# Mutating a minibinder against a DUF4913 domain-containing protein

The target is a DUF4913 domain-containing protein from Streptomycetaceae.

Target sequence: MSAGHGEGPTLDERVRRWEWFVSEVEEGFDTTWVWEYDQDIRCRDWLHDAWPILTERIRAHYQGELDALDDRFLAATAPIRPHGAGAVANPERWWRHRYPQRVSGTRREDHLPPTWSPTPAYVEL

Starting binder: MTAKQRRLARNIYKDLDYLERYVAMVASGGSSEDDPNLTPARAAVVTEWLREDTEELIEELAQ

Predicted complex (target, then binder):
Amino acid sequence: MSAGHGEGPTLDERVRRWEWFVSEVEEGFDTTWVWEYDQDIRCRDWLHDAWPILTERIRAHYQGELDALDDRFLAATAPIRPHGAGAVANPERWWRHRYPQRVSGTRREDHLPPTWSPTPAYVEL
Amino acid sequence: MTAKQRRLARNIYKDLDYLERYVAMVASGGSSEDDPNLTPARAAVVTEWLREDTEELIEELAQ
Repeated sequence: MSAGHGEGPTLDERVRRWEWFVSEVEEGFDTTWVWEYDQDIRCRDWLHDAWPILTERIRAHYQGELDALDDRFLAATAPIRPHGAGAVANPERWWRHRYPQRVSGTRREDHLPPTWSPTPAYVEL
Repeated sequence: MTAKQRRLARNIYKDLDYLERYVAMVASGGSSEDDPNLTPARAAVVTEWLREDTEELIEELAQ
């Protein structure tokens, strides 16, 4: 298979990272890491960018799981409202315009982004 | 694995991932101007968190 440059373990690792992140957001995103939220989502960017160059067999293998994870993320998050222009940058990257409904952690909880409105519910984990 | 152990393992992974990215940036001649989230002050704090998270996980597993 010609996926050698994409490496099979790399794809699976990206799906696992997305799964871990989705699970955290469902439980309560740890606000200790709020500055890393944008970084945590990048595994999903990679999956989007890689998707067209995967083989049909590989896409079919992961499609159900990715769809289920995306549905869980949508259920656990709320939309970030656009500012100014009224249009969102990169609308095809819908996950980047979502924020957690539930947050946890005690280290930096008072520094949530102002765009996370209404404020997420704080939960004890 | 308990939910607490899972969360500690996840935090240790995040600690290590942050530090690896910070070291890679510095090793390539970069600085916080290239990625404002990767700063020496935060790297120092994350190193301390890594120690604390690891010690806490060890204590959890010893029970």

Every structure and binding outcome described here is a computational prediction, not a measurement.

1. In which direction does the binder mutation Trp49→Tyr shift affinity? Prediction: neither; affinity is likely unchanged. On helix 2, tryptophan rests against target Thr32, Trp33, Trp35 and Arg107. The smaller tyrosine keeps only Thr32 and Arg107, suggesting that the larger ring is dispensable. The starting design remains the current lead.

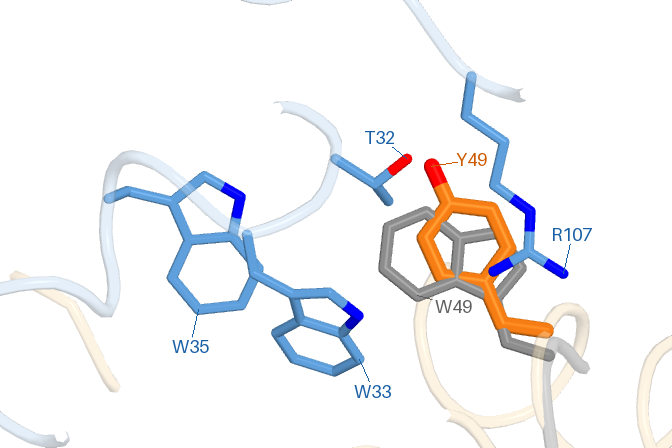
Trp49→Tyr near target Thr32, Trp33, Trp35 and Arg107, with the old side chain gray, the new one orange and target residues blue. Each close-up shows one of several predicted models, with close polar atoms joined by dashes; the text goes by what most predictions agree on, which may be fewer bonds.

2. Does the Asp15→Ser variant retain less affinity than the current lead? Prediction: no, it holds more. On helix 1, aspartate only grazes target Trp33, whereas serine settles against it, perhaps because a small, uncharged group suits the ring better. Binder Tyr18 also gains contact with target Trp35, while binder Arg10 loses its salt bridge to target Glu24. Ser15 is carried forward.

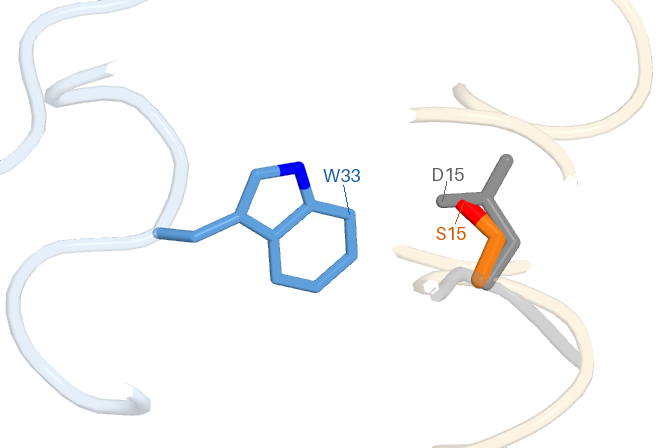
Asp15→Ser beside target Trp33.

3. How does Tyr18→Met alter the way the binder recognises the target? Prediction: recognition is essentially unchanged. This helix 1 position gives up packing against target Trp35 for a glancing contact with Glu36, so an aromatic ring seems unnecessary here. The current lead stands.

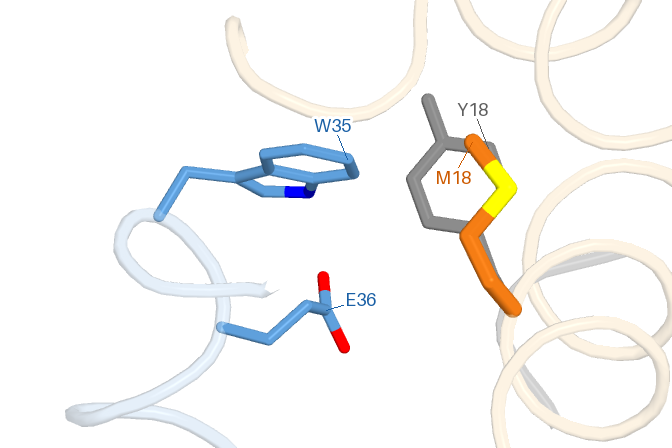
Tyr18→Met with target Trp35 and Glu36.

4. Claim: the Lys14→Met variant is a better binder than the current lead. Agree or disagree? Prediction: disagree; it binds worse. Methionine preserves this helix 1 contact with target Trp33 but cannot replace lysine's salt bridges to target Glu24 and Asp40. The missing positive charge probably explains the drop. Lys14 stays.

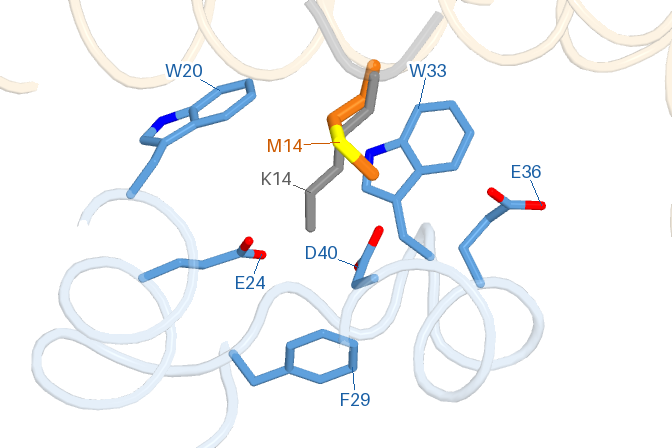
Lys14→Met among target residues including Glu24, Trp33 and Asp40.

5. Is there any binding penalty from Ala9→Leu with Ser32→Asn? Prediction: none, and no bonus either. Ala9 on helix 1 only brushes target Trp20, and leucine finds no lasting contact. The binder's loop position 32 has no steady partner before or after. Neither mutation is kept.

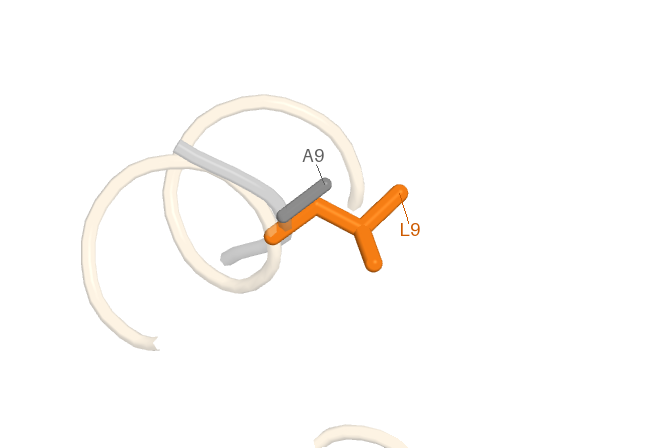
Ala9→Leu, with no target residue close enough to draw.

6. Does Trp49→Lys leave binding intact? Prediction: yes, essentially untouched. Lysine still lies against target Thr32 and Trp33, and trades contact with Arg107 for a salt bridge to Asp30. Elsewhere, binder Arg6 and Glu52 lose salt bridges while binder Arg7 gains packing, so gains and losses may cancel. The current lead is unchanged.

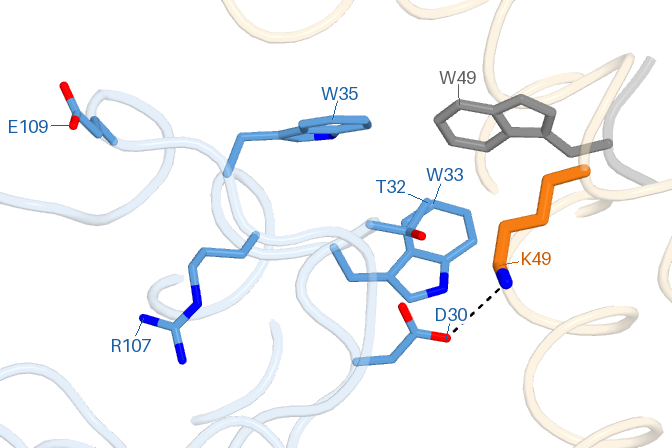
Trp49→Lys among target residues including Asp30, Thr32, Trp33 and Arg107.

7. Which way do Arg6→Ala and Arg21→Lys together shift affinity? Prediction: downward; affinity likely drops sharply. Both sit on helix 1. Alanine forfeits the salt bridge to target Glu27, while lysine keeps the one to target Glu36 but loses contact with Gln39. The hydrogen bond from binder Tyr13 to target Arg17 and the salt bridge from binder Lys14 to target Asp40 also disappear. Neither mutation can be blamed alone, and both are dropped.

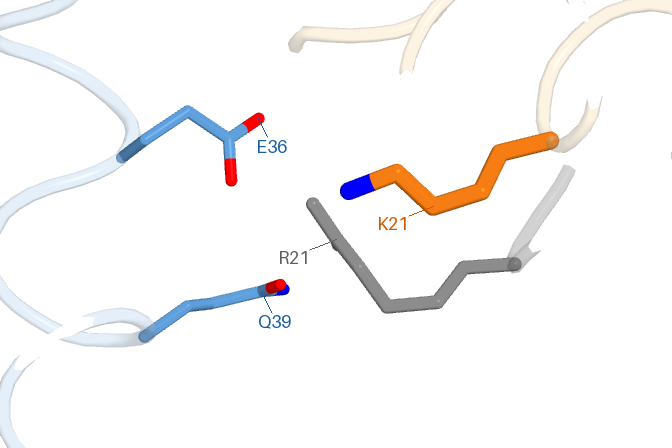
Arg21→Lys with target Glu36 and Gln39.

8. Does the variant combining Tyr18→Val and Trp49→Tyr retain less affinity than the current lead? Prediction: no, it holds more. Valine keeps contact with target Trp35 and adds Glu36. Tyrosine keeps target Thr32 and Arg107, leaves Trp33, and meets Glu109 with a hydrogen bond. Binder Arg42 gains a salt bridge to target Asp110, though binder Ser15 slips off target Trp33. Tyr49 alone is neutral in variant 1 and Val18 is untested alone, so the credit goes to the pair. Both are carried forward.

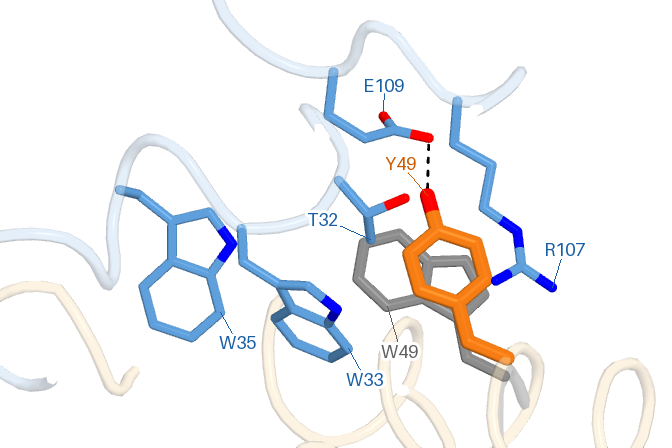
Trp49→Tyr with target Thr32, Trp33, Trp35, Arg107 and Glu109.

9. How do Arg21→Asp and Asp35→Asn alter recognition of the target? Prediction: recognition worsens. In the binder's loop, Asn35 replaces a like-charge pairing with a hydrogen bond to target Glu36 and also touches Gln39. Position 21, however, exchanges its salt bridge for a negative charge beside that same glutamate, which may outweigh the loop's gain. Neither mutation is kept.

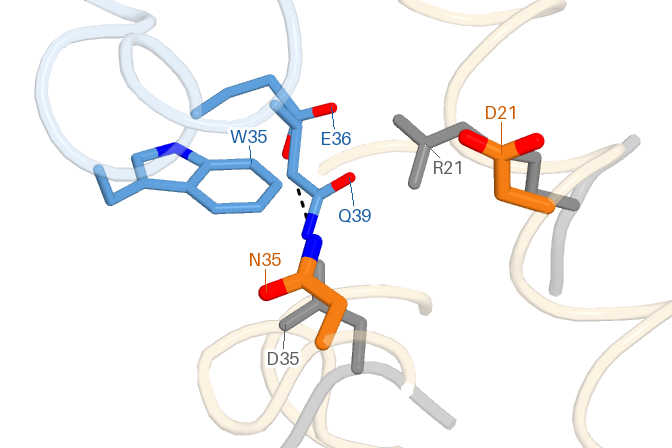
Asp35→Asn and Arg21→Asp with target Trp35, Glu36 and Gln39.

10. Claim: the variant with Arg42→Met and Tyr49→Glu binds better than the current lead. Agree or disagree? Prediction: disagree; it binds far worse. On helix 2, methionine stays against target Trp35 but loses the salt bridge to Asp110. Glutamate holds none of tyrosine's contacts, possibly repelled by target Glu109. Binder Asn11, Val46 and Glu52 lose contacts too. Either mutation could contribute, and both are discarded.

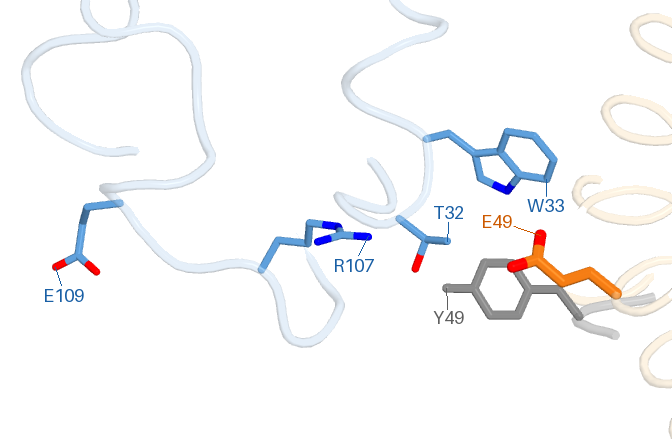
Tyr49→Glu with target Thr32, Trp33, Arg107 and Glu109.

11. Is there any binding penalty from Ala9→Leu alone? Prediction: none, and no bonus either. Both side chains merely skim target Trp20, so the added hydrophobic bulk apparently finds little to hold. Ala9 stays.

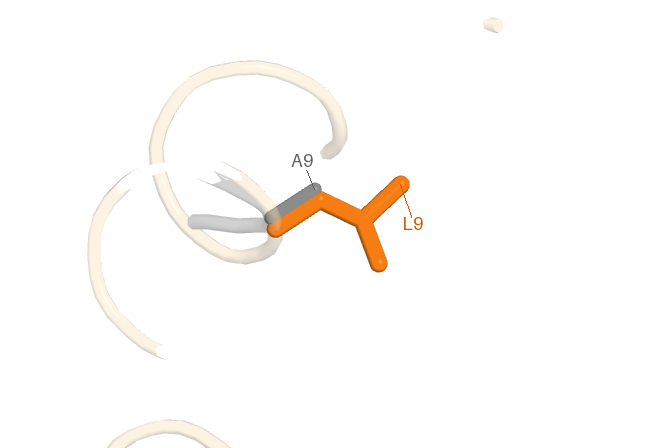
Ala9→Leu, with no target residue near enough to show.

12. Does Thr47→Ala leave binding intact? Prediction: yes, essentially untouched. Neither side chain at this helix 2 position engages the target consistently, which fits the lack of effect. The current lead stands.

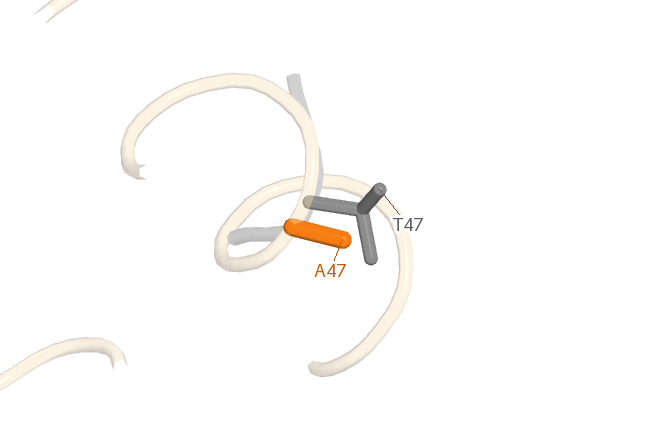
Thr47→Ala, with no target residue within drawing range.

13. In which direction does Tyr49→Gly shift affinity? Prediction: downward; affinity likely falls steeply. With no side chain, glycine loses target Thr32, Arg107 and Glu109. Binder Arg42, Val46 and Glu52 also lose contacts, suggesting that a substantial side chain here helps seat helix 2. Glycine's flexibility may loosen the helix as well. Tyr49 stays.

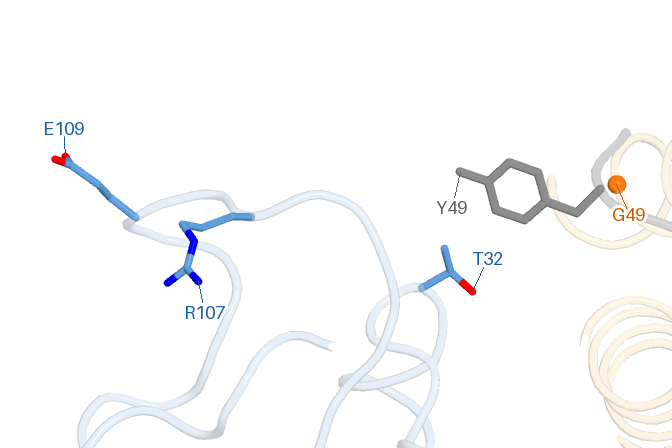
Tyr49→Gly with target Thr32, Arg107 and Glu109.

14. Does the Arg7→Gln variant retain less affinity than the current lead? Prediction: no, it holds more. On helix 1, glutamine preserves arginine's contact with target Leu125 and adds hydrogen bonds to target Asp30 and Ser104. Its amide, both a donor and an acceptor, probably suits these polar loop residues. Gln7 is carried forward.

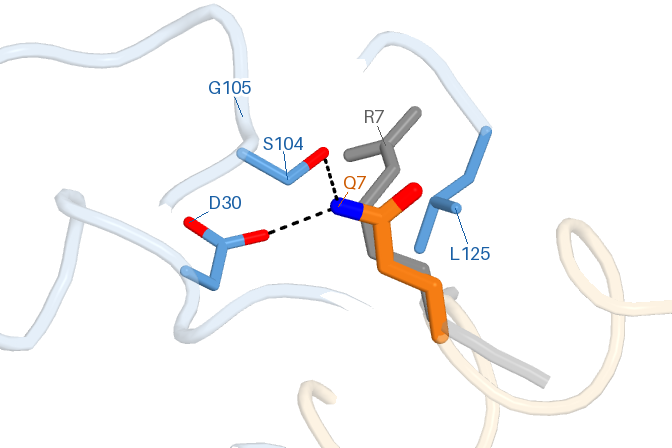
Arg7→Gln with target Asp30, Ser104, Gly105 and Leu125.

15. How does Ser32→Asp alter recognition of the target? Prediction: recognition is about the same. This binder loop position makes no lasting contact with the target either way, so the new charge appears to matter little. Ser32 stays.

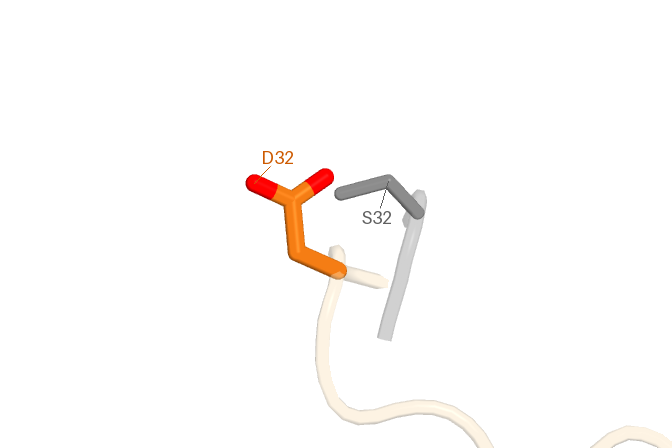
Ser32→Asp, with no target residue close enough to draw.

16. Claim: the variant with Arg21→Leu and Asn37→Thr binds better than the current lead. Agree or disagree? Prediction: disagree; it binds worse. Leucine loses the salt bridge to target Glu36 and scarcely reaches Gln39. In the loop, threonine leans on target Trp35 as asparagine does, but binder Val18 loses that ring. Binder Arg42 picks up target Thr32 and Glu36, apparently without making up the loss. The missing charge is a plausible cause, though neither mutation is tested alone. Both are dropped.

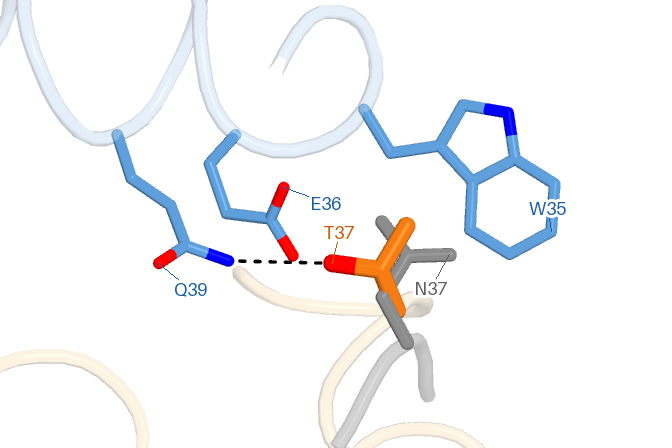
Asn37→Thr with target Trp35, Glu36 and Gln39.

17. Is there any binding penalty from Arg6→Ile with Arg42→Asp? Prediction: yes, a large one. In the current lead, these arginines form salt bridges to target Glu27 and Asp110, respectively. The variant cannot be placed reliably on the target, so its contacts are unknown, but removing one positive charge and reversing another may suit this acidic surface poorly. Both arginines stay.

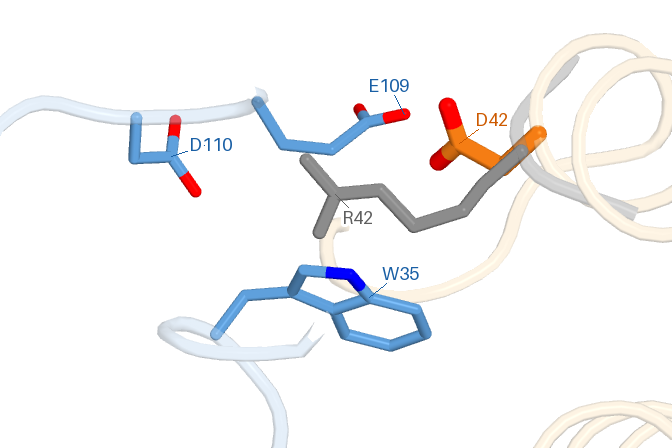
Arg42→Asp, overlaid on the current lead's pose, with target Trp35, Glu109 and Asp110.

18. Does Gln7→Thr leave binding intact? Prediction: no, it impairs binding. Threonine loses the hydrogen bonds to target Asp30 and Ser104 and only grazes Leu125, probably because it is too short. Binder Lys4 also loses contact with that leucine. Gln7 stays.

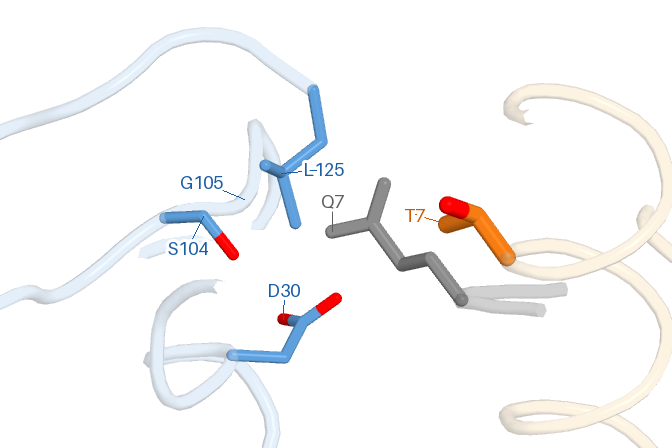
Gln7→Thr with target Asp30, Ser104, Gly105 and Leu125.

The best design overall is variant 14, which carries Arg7→Gln, Asp15→Ser, Tyr18→Val and Trp49→Tyr. Its interface is modelled with confidence, and it is predicted to bind far better than the starting design.

Final binder: MTAKQRQLARNIYKSLDVLERYVAMVASGGSSEDDPNLTPARAAVVTEYLREDTEELIEELAQ

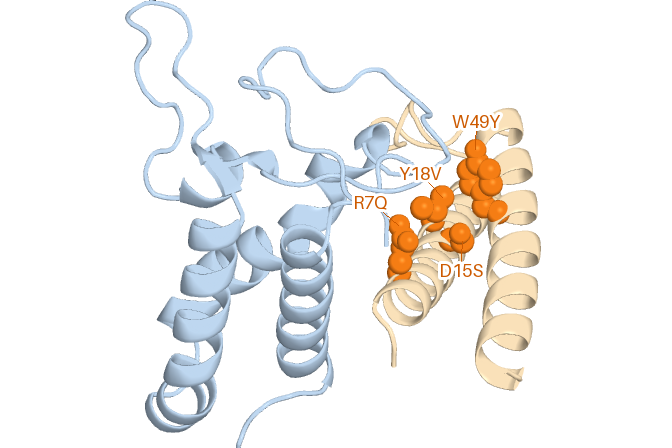
The whole final complex, with the target pale blue, the binder pale orange and side chains that differ from the start as orange spheres.

What does this target want from a binder? The predictions favor positive side chains facing its acidic residues: binder Arg6 and Arg10 at target Glu27, Lys14 at Asp40, Arg21 at Glu36, and Arg42 at Asp110. The clearest evidence is for Lys14, the only one of these mutated alone. Target Arg107 takes the opposite charge, from binder Glu52 and Asp53.

Around the target's Trp33 and Trp35, binder Lys14, Val18, Asn37, Leu38, Arg42 and Val46 supply the packing. The predictions favor serine over aspartate at binder position 15, and a glutamine at 7 that reaches target Asp30 and Ser104. Position 49 appears to need a large side chain that packs against the target: tryptophan, tyrosine and lysine all serve, and tyrosine paired with Val18 fares best.

The predictions argue against glycine at binder position 49, threonine at 7 and loss of charge at 14. Less certainly, since the evidence comes from paired mutations, they disfavor replacing Arg6, Arg21 or Arg42, or putting glutamate at 49. The mutations tried at positions 9, 32 and 47 bring no predicted gain.